Researcher: The surface this nanobody covers is mostly β-strand, with a few adjoining loop residues, and belongs to an Lrp/AsnC family transcriptional regulator.

The target sequence is: MTEAYILITAAIGKVKKVAKALTKIEGVKSVHVVTGPYDIIAFVEAKDMNTLSSVIIEKIHKIAGIVDTNTAVVVDI

The starting nanobody is: QLQLVESGGGLVQAGGSMRLSCAASRNDIIIAAGWHRQAPGKQRELVAKIVLDVIRYADSVKGRFTISRDNTKNTVYLQMNSLKVEDTAVYYCAAITLETLRAYWGQGTQVTVSS

This is the structural model for those sequences.
């Protein structure tokens, strides 16, 4: 199992729509709207790094309203 | 530097209960927190963790231990019930903060369960 945070910047006015879309993706276990340099933090769990990368590229990146998905930080605790 | 301070450890009889606390030295936003333990001669193992709002437990502690957090005190707890001698270990608190995205570890607190 691979666990990671995905840190997401959304277009103005699109945060709620992007957050809702994220909740529908298999492997996305939690989605929170935050304040600060990012708009949304998502917790993703996948079988391995290849699956994680596929979820990011093929599913998450394709959500309308995302400006950037900057950081997949491996949860190491 | 953010510091995690554990408290609540000590000696307890088998079947008893104990609550560990882990307080952060600053009011950083904790996005993941957890407890690990290391018994003598064994590798450190995960006991429980919260990642955002997702909770996981080691199989050996399910139904006996409960992890929780109080964001107003920036503190993470481990409630340990029905303690067994095999729960004897040094317990380490860990947290990841939104501000740094780095893991921080406490220095550990000894839990000793006597029969």
């Amino acid at each position: 199992m691979t666990e990671a945070y995905i840190l997401i910047t959304a277009a103005i006015g699109k945060v709620k729509k992007v957050a809702k879309a994220l909740t529908k993706i298999e492997g996305v276990k939690s989605v929170h709207v935050v304040t600060g340099p990012y708009d949304i933090i998502a917790f993703v769990e996948a079988k391995d790094m290849n699956t994680l990368s596929s979820v990011i590229i093929e599913k998450i990146h394709k959500i309308a309203g995302i400006v950037d998905t900057n950081t997949a930080v491996v949860v190491d605790i | 530097q953010l510091q995690l301070v554990e408290s609540g450890g000590g000696l307890v009889q088998a079947g008893g209960s104990m609550r560990l606390s882990c307080a952060a030295s600053r009011n950083d936003i904790i996005i993941a927190a957890g407890w690990h333990r290391q018994a003598p001669g064994k590798q450190r193992e995960l006991v429980a963790k919260i990642v955002l709002d997702v909770i996981r437990y080691a199989d050996s502690v399910k139904g006996r231990f409960t992890i929780s957090r109080d964001n107003t005190k920036n503190t993470v707890y481990l409630q340990m019930n029905s303690l067994k001698v095999e729960d004897t270990a040094v317990y380490y608190c860990a947290a990841i903060t939104l501000e740094t995205l780095r893991a921080y570890w406490g220095q550990g607190t000894q839990v000793t369960v006597s029969s």

Numbering runs sequentially along each chain, without an antibody scheme. What does this surface offer?

Modeller: The target's strands present aromatic Y5 and F43, aliphatic L7 and I41, and acidic E3 and E45, while V34, T35, V74 and I77 lie in loops. Every structure and binding outcome here is a computed prediction, not a measurement. Each variant is made from, and compared with, the best design so far, called the template.

Researcher: In the binder's CDR1, G34 only grazes target I77. Would G34->L be expected to raise or lower binding?

Modeller: Lower it, most likely, and by a lot. No reliable bound arrangement emerges. Glycine has no side chain, so there may be no room for leucine here, at the interface or within the nanobody's fold.

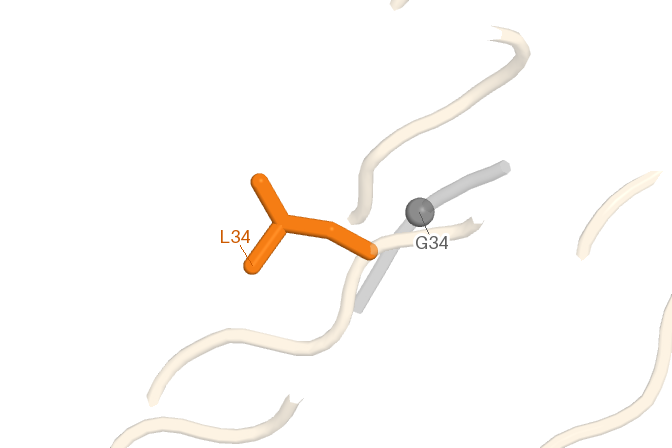
Close-up of G34->L, with the old residue gray and the new one orange; target residues are blue in close-ups, but none is near enough to appear here. Each close-up shows one of several predicted models, with close polar atoms joined by dashes; the description keeps to bonds found in a majority of the models.

Researcher: V54 in CDR2 rests against target K29 and F43. Does V54->E compromise recognition?

Modeller: Yes, predicted recognition is severely compromised, and the binder's placement becomes uncertain. Glutamate could in principle pair with the lysine, but putting a charge against the phenylalanine probably costs more.

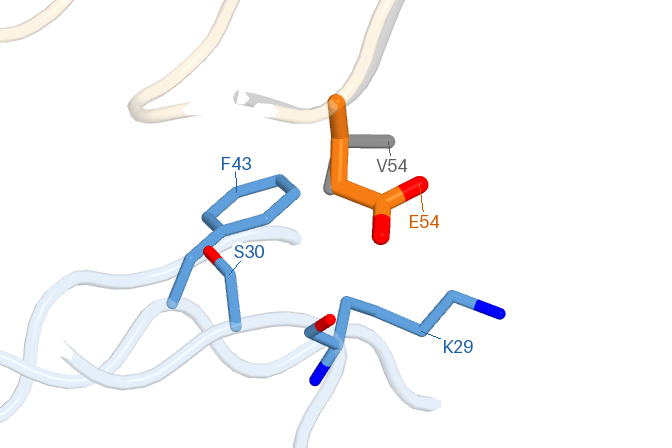
V54->E is shown with target K29, S30 and F43.

Researcher: A94 in CDR3 contacts target I77. Does A94->D make this a better binder?

Modeller: No, it is predicted to be far worse, with no convincing complex. A carboxylate in a tight, nonpolar spot would likely shed water without gaining a partner.

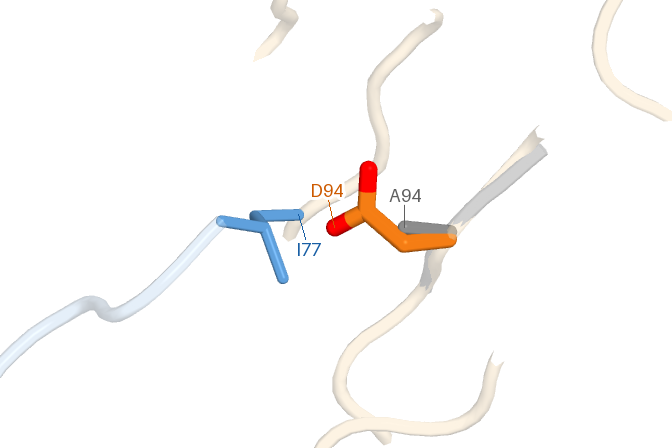
A94->D is shown near target I77, with the variant laid onto the template's pose.

Researcher: The binder's A32, in CDR1, also lies against target I77. Does A32->K raise, lower or preserve binding?

Modeller: It sharply lowers predicted binding, leaving no trustworthy contacts to inspect. Lysine's charge plausibly sits poorly beside the isoleucine side chain.

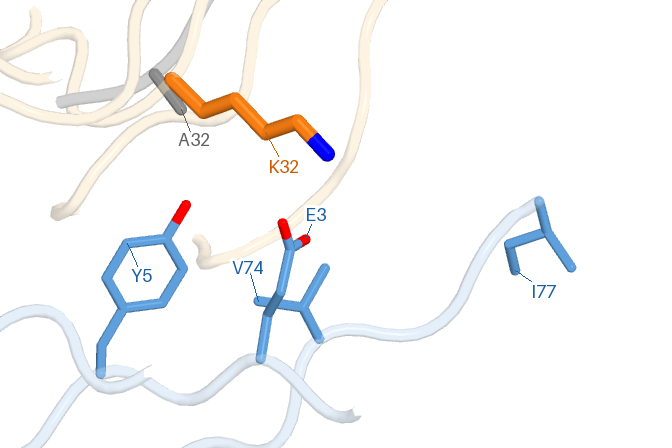
A32->K appears among target E3, Y5, V74 and I77.

Researcher: L101 in CDR3 meets target L7. Is binding diminished in the L101->V variant?

Modeller: Yes, greatly diminished in the prediction, and the docking is unreliable. Valine is still hydrophobic, but it is shorter and branches nearer the backbone, so it may fail to reach L7.

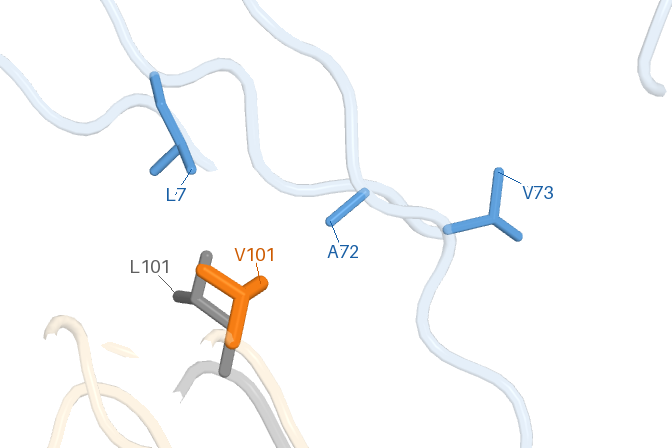
L101->V is drawn with target L7, A72 and V73.

Researcher: Back to binder V54, against target K29 and F43. What happens to predicted affinity with V54->W?

Modeller: It falls. Tryptophan keeps those partners, the backbone of binder D53 gains a hydrogen bond to target S30, and binder L98 reaches target I41. However, binder L52 loses target F43. The bulky ring may displace its neighbours, and the added contacts apparently do not compensate.

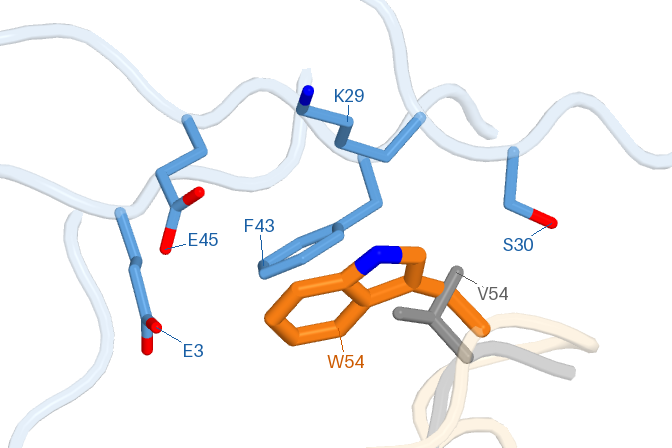
V54->W is shown with target E3, K29, S30, F43 and E45.

Researcher: At binder A94, which touches target I77, would A94->S be expected to raise or lower binding?

Modeller: Lower it substantially, most likely, and no dependable complex is predicted. Serine adds only a hydroxyl. Together with the aspartate result, that suggests little tolerance for polarity or extra bulk here.

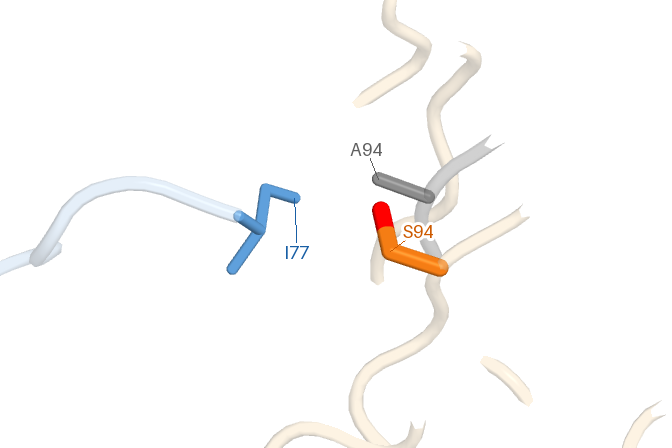
A94->S appears beside target I77.

Researcher: R56 in CDR2 forms salt bridges with target E3 and E45. Does R56->L compromise recognition?

Modeller: Yes, modelled recognition suffers badly, and the binder has no well-defined position. Leucine cannot pair with either acid, so the loss of charge complementarity is the likely cause. The starting design is still the template.

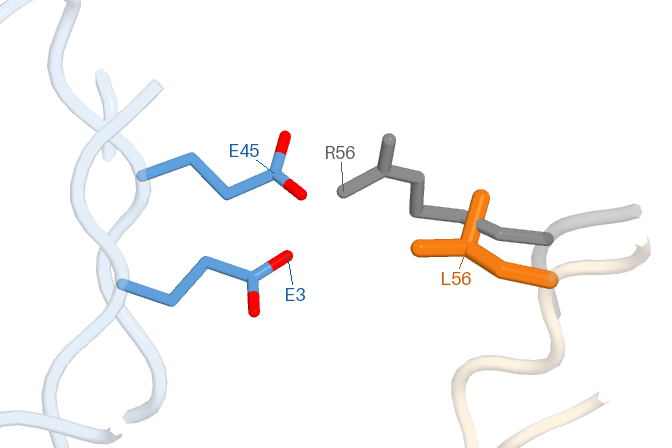
R56->L is drawn with target E3 and E45.

Researcher: V51 in CDR2 sits against target Y5 and F43. Does V51->H make this a better binder?

Modeller: Yes, a far better one by prediction. Histidine keeps both aromatic neighbours, hydrogen-bonds to Y5 and reaches target V74. Its ring can pack and bond at once, which probably suits a tyrosine partner. The gain comes even though binder A32 and A94 lose their packing with target I77, and binder L98 leaves target V34. H51 enters the template.

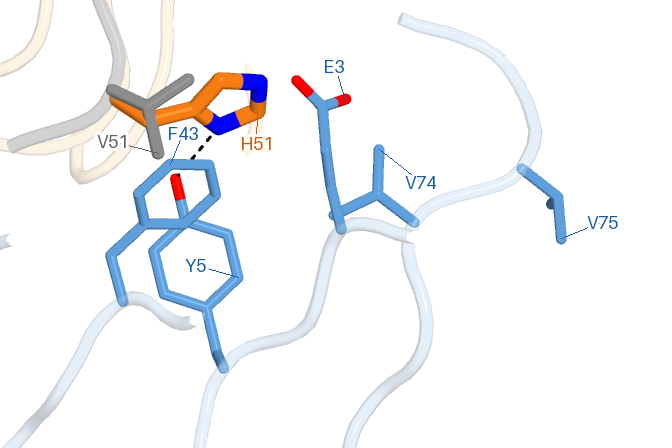
V51->H is shown among target E3, Y5, F43, V74 and V75.

Researcher: Binder A32 now only brushes target Y5 and I77. Does A32->Y raise, lower or preserve binding?

Modeller: It raises predicted binding. Tyrosine lies against I77, apparently filling space that alanine leaves open. Binder H51 also gains packing and a hydrogen bond with target E3, and binder L52 meets target A42, while binder K49 loses its hydrogen bond to the I77 backbone. The template now carries Y32 and H51.

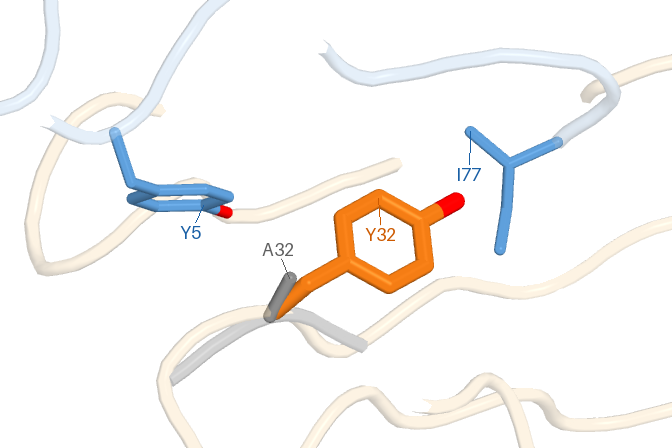
A32->Y appears with target Y5 and I77.

Researcher: Binder H51 hydrogen-bonds to target E3 and Y5 and also contacts F43 and V74. Is binding diminished in the H51->P variant?

Modeller: Yes, computed binding is much diminished. Proline still touches Y5 and F43, but the hydrogen bonds and the contacts with E3 and V74 disappear. That probably explains the drop, though proline may also strain the loop.

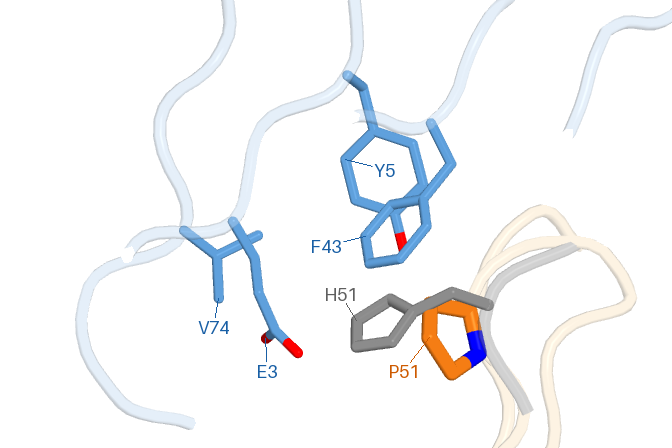
H51->P is drawn with target E3, Y5, F43 and V74.

Researcher: Binder Y32 leans on target I77. How does predicted affinity respond to Y32->F?

Modeller: It holds about steady. Phenylalanine keeps the I77 contact, suggesting that the ring does the work and the hydroxyl matters little. The template retains tyrosine.

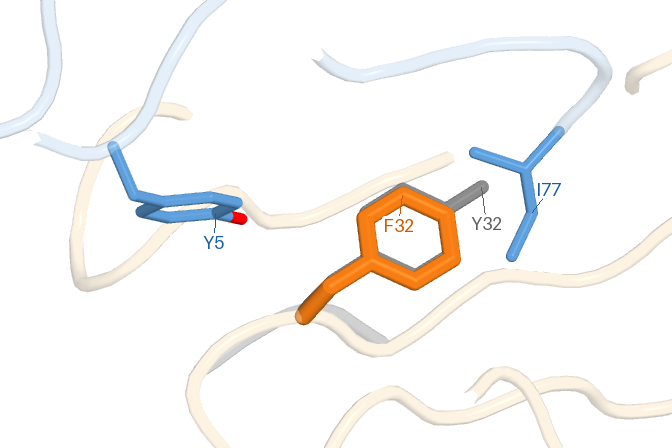
Y32->F is shown beside target Y5 and I77.

Researcher: The binder's I29, in CDR1, makes only marginal contact with target T35. Would I29->R be expected to raise or lower binding?

Modeller: Raise it, most likely. Arginine hydrogen-bonds to both the side chain and the backbone of T35, although binder L52 gives up target A42. A long side chain tipped with donors seems well suited to reaching this loop's oxygens. R29 joins Y32 and H51 in the template.

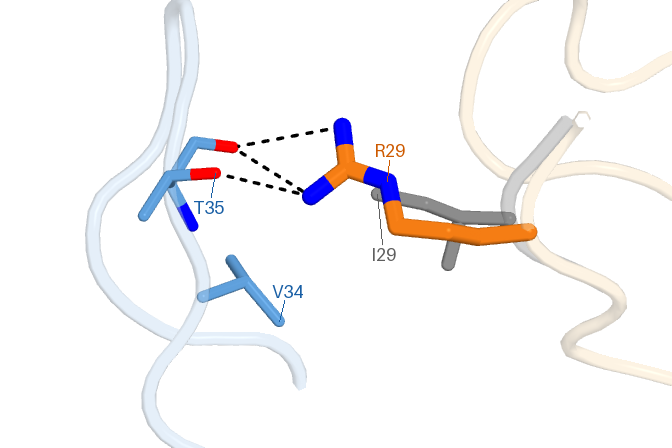
I29->R appears with target V34 and T35.

Researcher: With binder R29 bonded to target T35, does R29->E compromise recognition?

Modeller: Yes, predicted recognition is compromised. Glutamate merely skims target V34, the bonds to T35 vanish, and binder L52 loses target H32. Being shorter and an acceptor, glutamate presumably cannot stand in for arginine's donors.

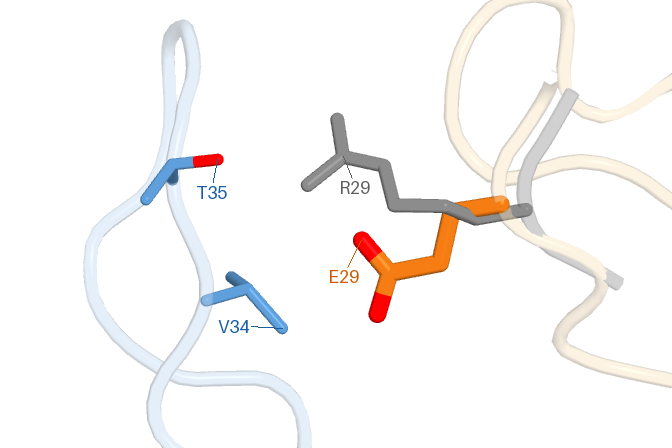
R29->E is drawn with target V34 and T35.

Researcher: Binder L101 still contacts target L7. Does L101->Y make this a better binder?

Modeller: No, it is expected to be a worse one. Tyrosine also touches L7, so the contacts do not explain the result. Since valine fares poorly too, the site may prefer leucine's particular size and shape.

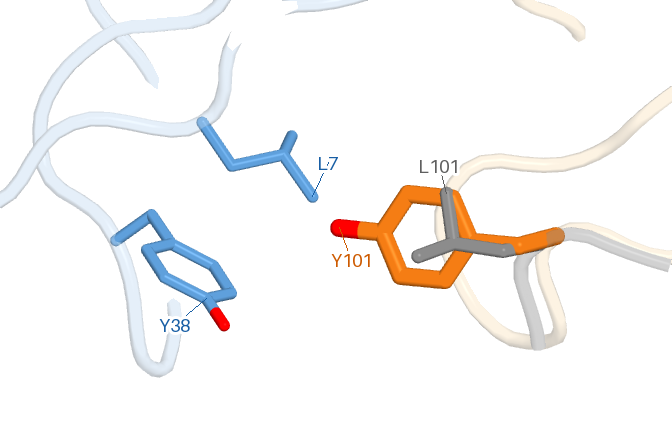
L101->Y is shown with target L7 and Y38.

Researcher: I31 in CDR1 nestles against target Y5 and I41, and its backbone hydrogen-bonds to Y5. Does I31->S raise, lower or preserve binding?

Modeller: It lowers predicted binding steeply, and no credible bound structure remains. Serine has the same backbone groups to offer, so the missing hydrophobic bulk is the likelier problem.

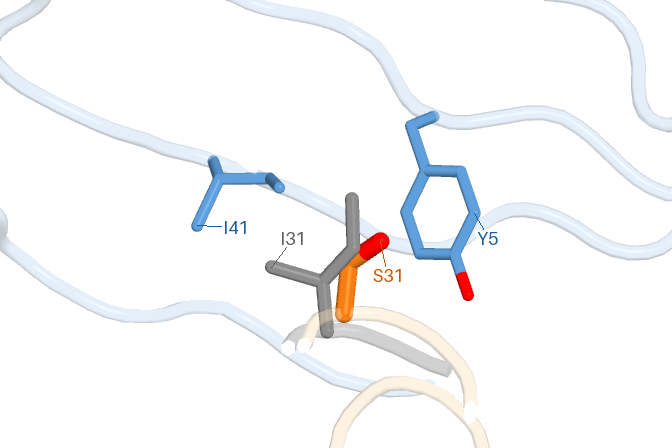
I31->S appears with target Y5 and I41, with the variant laid onto the template's pose.

Researcher: Starting again from binder I31 against target Y5 and I41, is binding diminished in the I31->M variant?

Modeller: Yes, modelled binding is diminished, though less than with serine. Methionine preserves the packing and the backbone hydrogen bond, and binder A94 regains target I77, so the contacts alone give no reason. Perhaps the stiffer, branched isoleucine fits more snugly and gives up less freedom on binding.

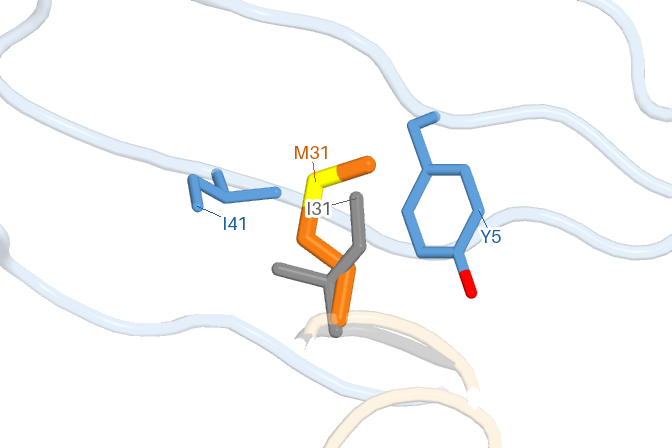
I31->M is drawn beside target Y5 and I41.

Researcher: Binder H51 currently sits among target E3, Y5 and F43, hydrogen-bonding to E3 and Y5. What does H51->V do to predicted affinity?

Modeller: It falls a long way. Valine touches Y5 and F43, and binder L52 recovers target A42, but the hydrogen bonds and the E3 contact are gone. Even with R29 and Y32 in the binder, histidine's polar interactions appear to matter greatly.

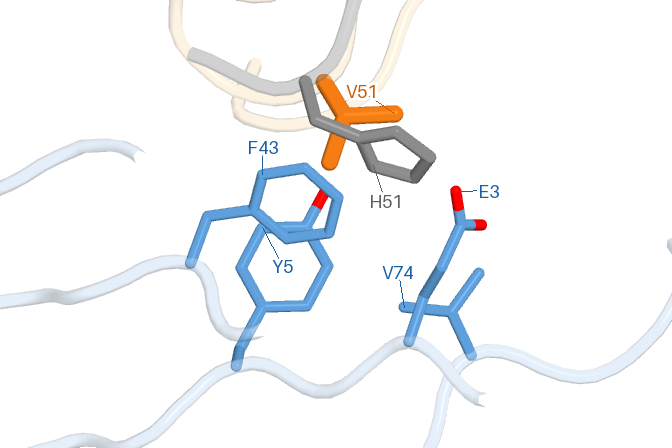
H51->V is shown among target E3, Y5, F43 and V74.

Researcher: Which design is best overall?

Modeller: The one combining V51->H, A32->Y and I29->R. It is predicted to bind far better than the start, and its interface is modelled with confidence.

Its sequence is: QLQLVESGGGLVQAGGSMRLSCAASRNDRIIYAGWHRQAPGKQRELVAKIHLDVIRYADSVKGRFTISRDNTKNTVYLQMNSLKVEDTAVYYCAAITLETLRAYWGQGTQVTVSS

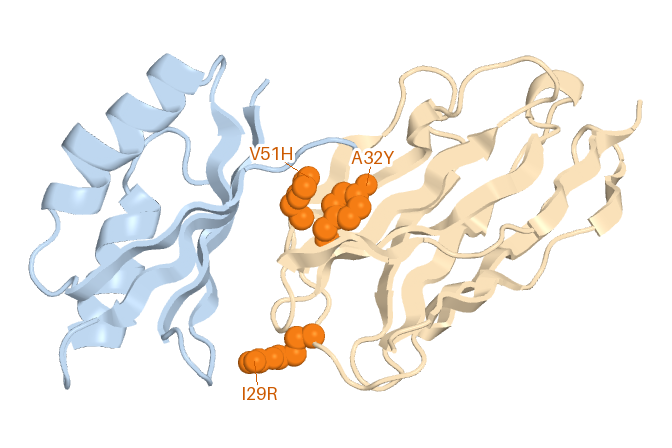
The whole final complex shows the target in pale blue and the binder in pale orange, with side chains that differ from the start as orange spheres.

Researcher: What does this target want from a binder?

Modeller: The predictions favor closely fitted hydrophobic packing combined with well-placed polar groups. On the binder, histidine at 51 covers target Y5 and F43 while bonding to Y5 and E3. Isoleucine at 31 suits target Y5 and I41, compact valine at 54 suits target K29 and F43, and leucine at 101 suits target L7. With H51 present, the binder benefits from an aromatic ring at 32, tyrosine or phenylalanine, against target I77.

Arginine is favored at binder position 29, for hydrogen bonds to target T35, and at 56, for a salt bridge that in the final design goes to target E45. Binder K49 pairs with target E3 and binder L52 spreads across the strands, but no variant tests either.

In the binder, the predictions argue against lysine at 32, glutamate at 29 or 54, and polar replacements for I31 or A94. They also disfavor leucine in place of G34 or R56, and any exchange tried that removes H51's hydrogen bonds. Keeping a contact is not enough: tryptophan at 54, tyrosine at 101 and methionine at 31 all retain their target partners, yet each is predicted to bind less well.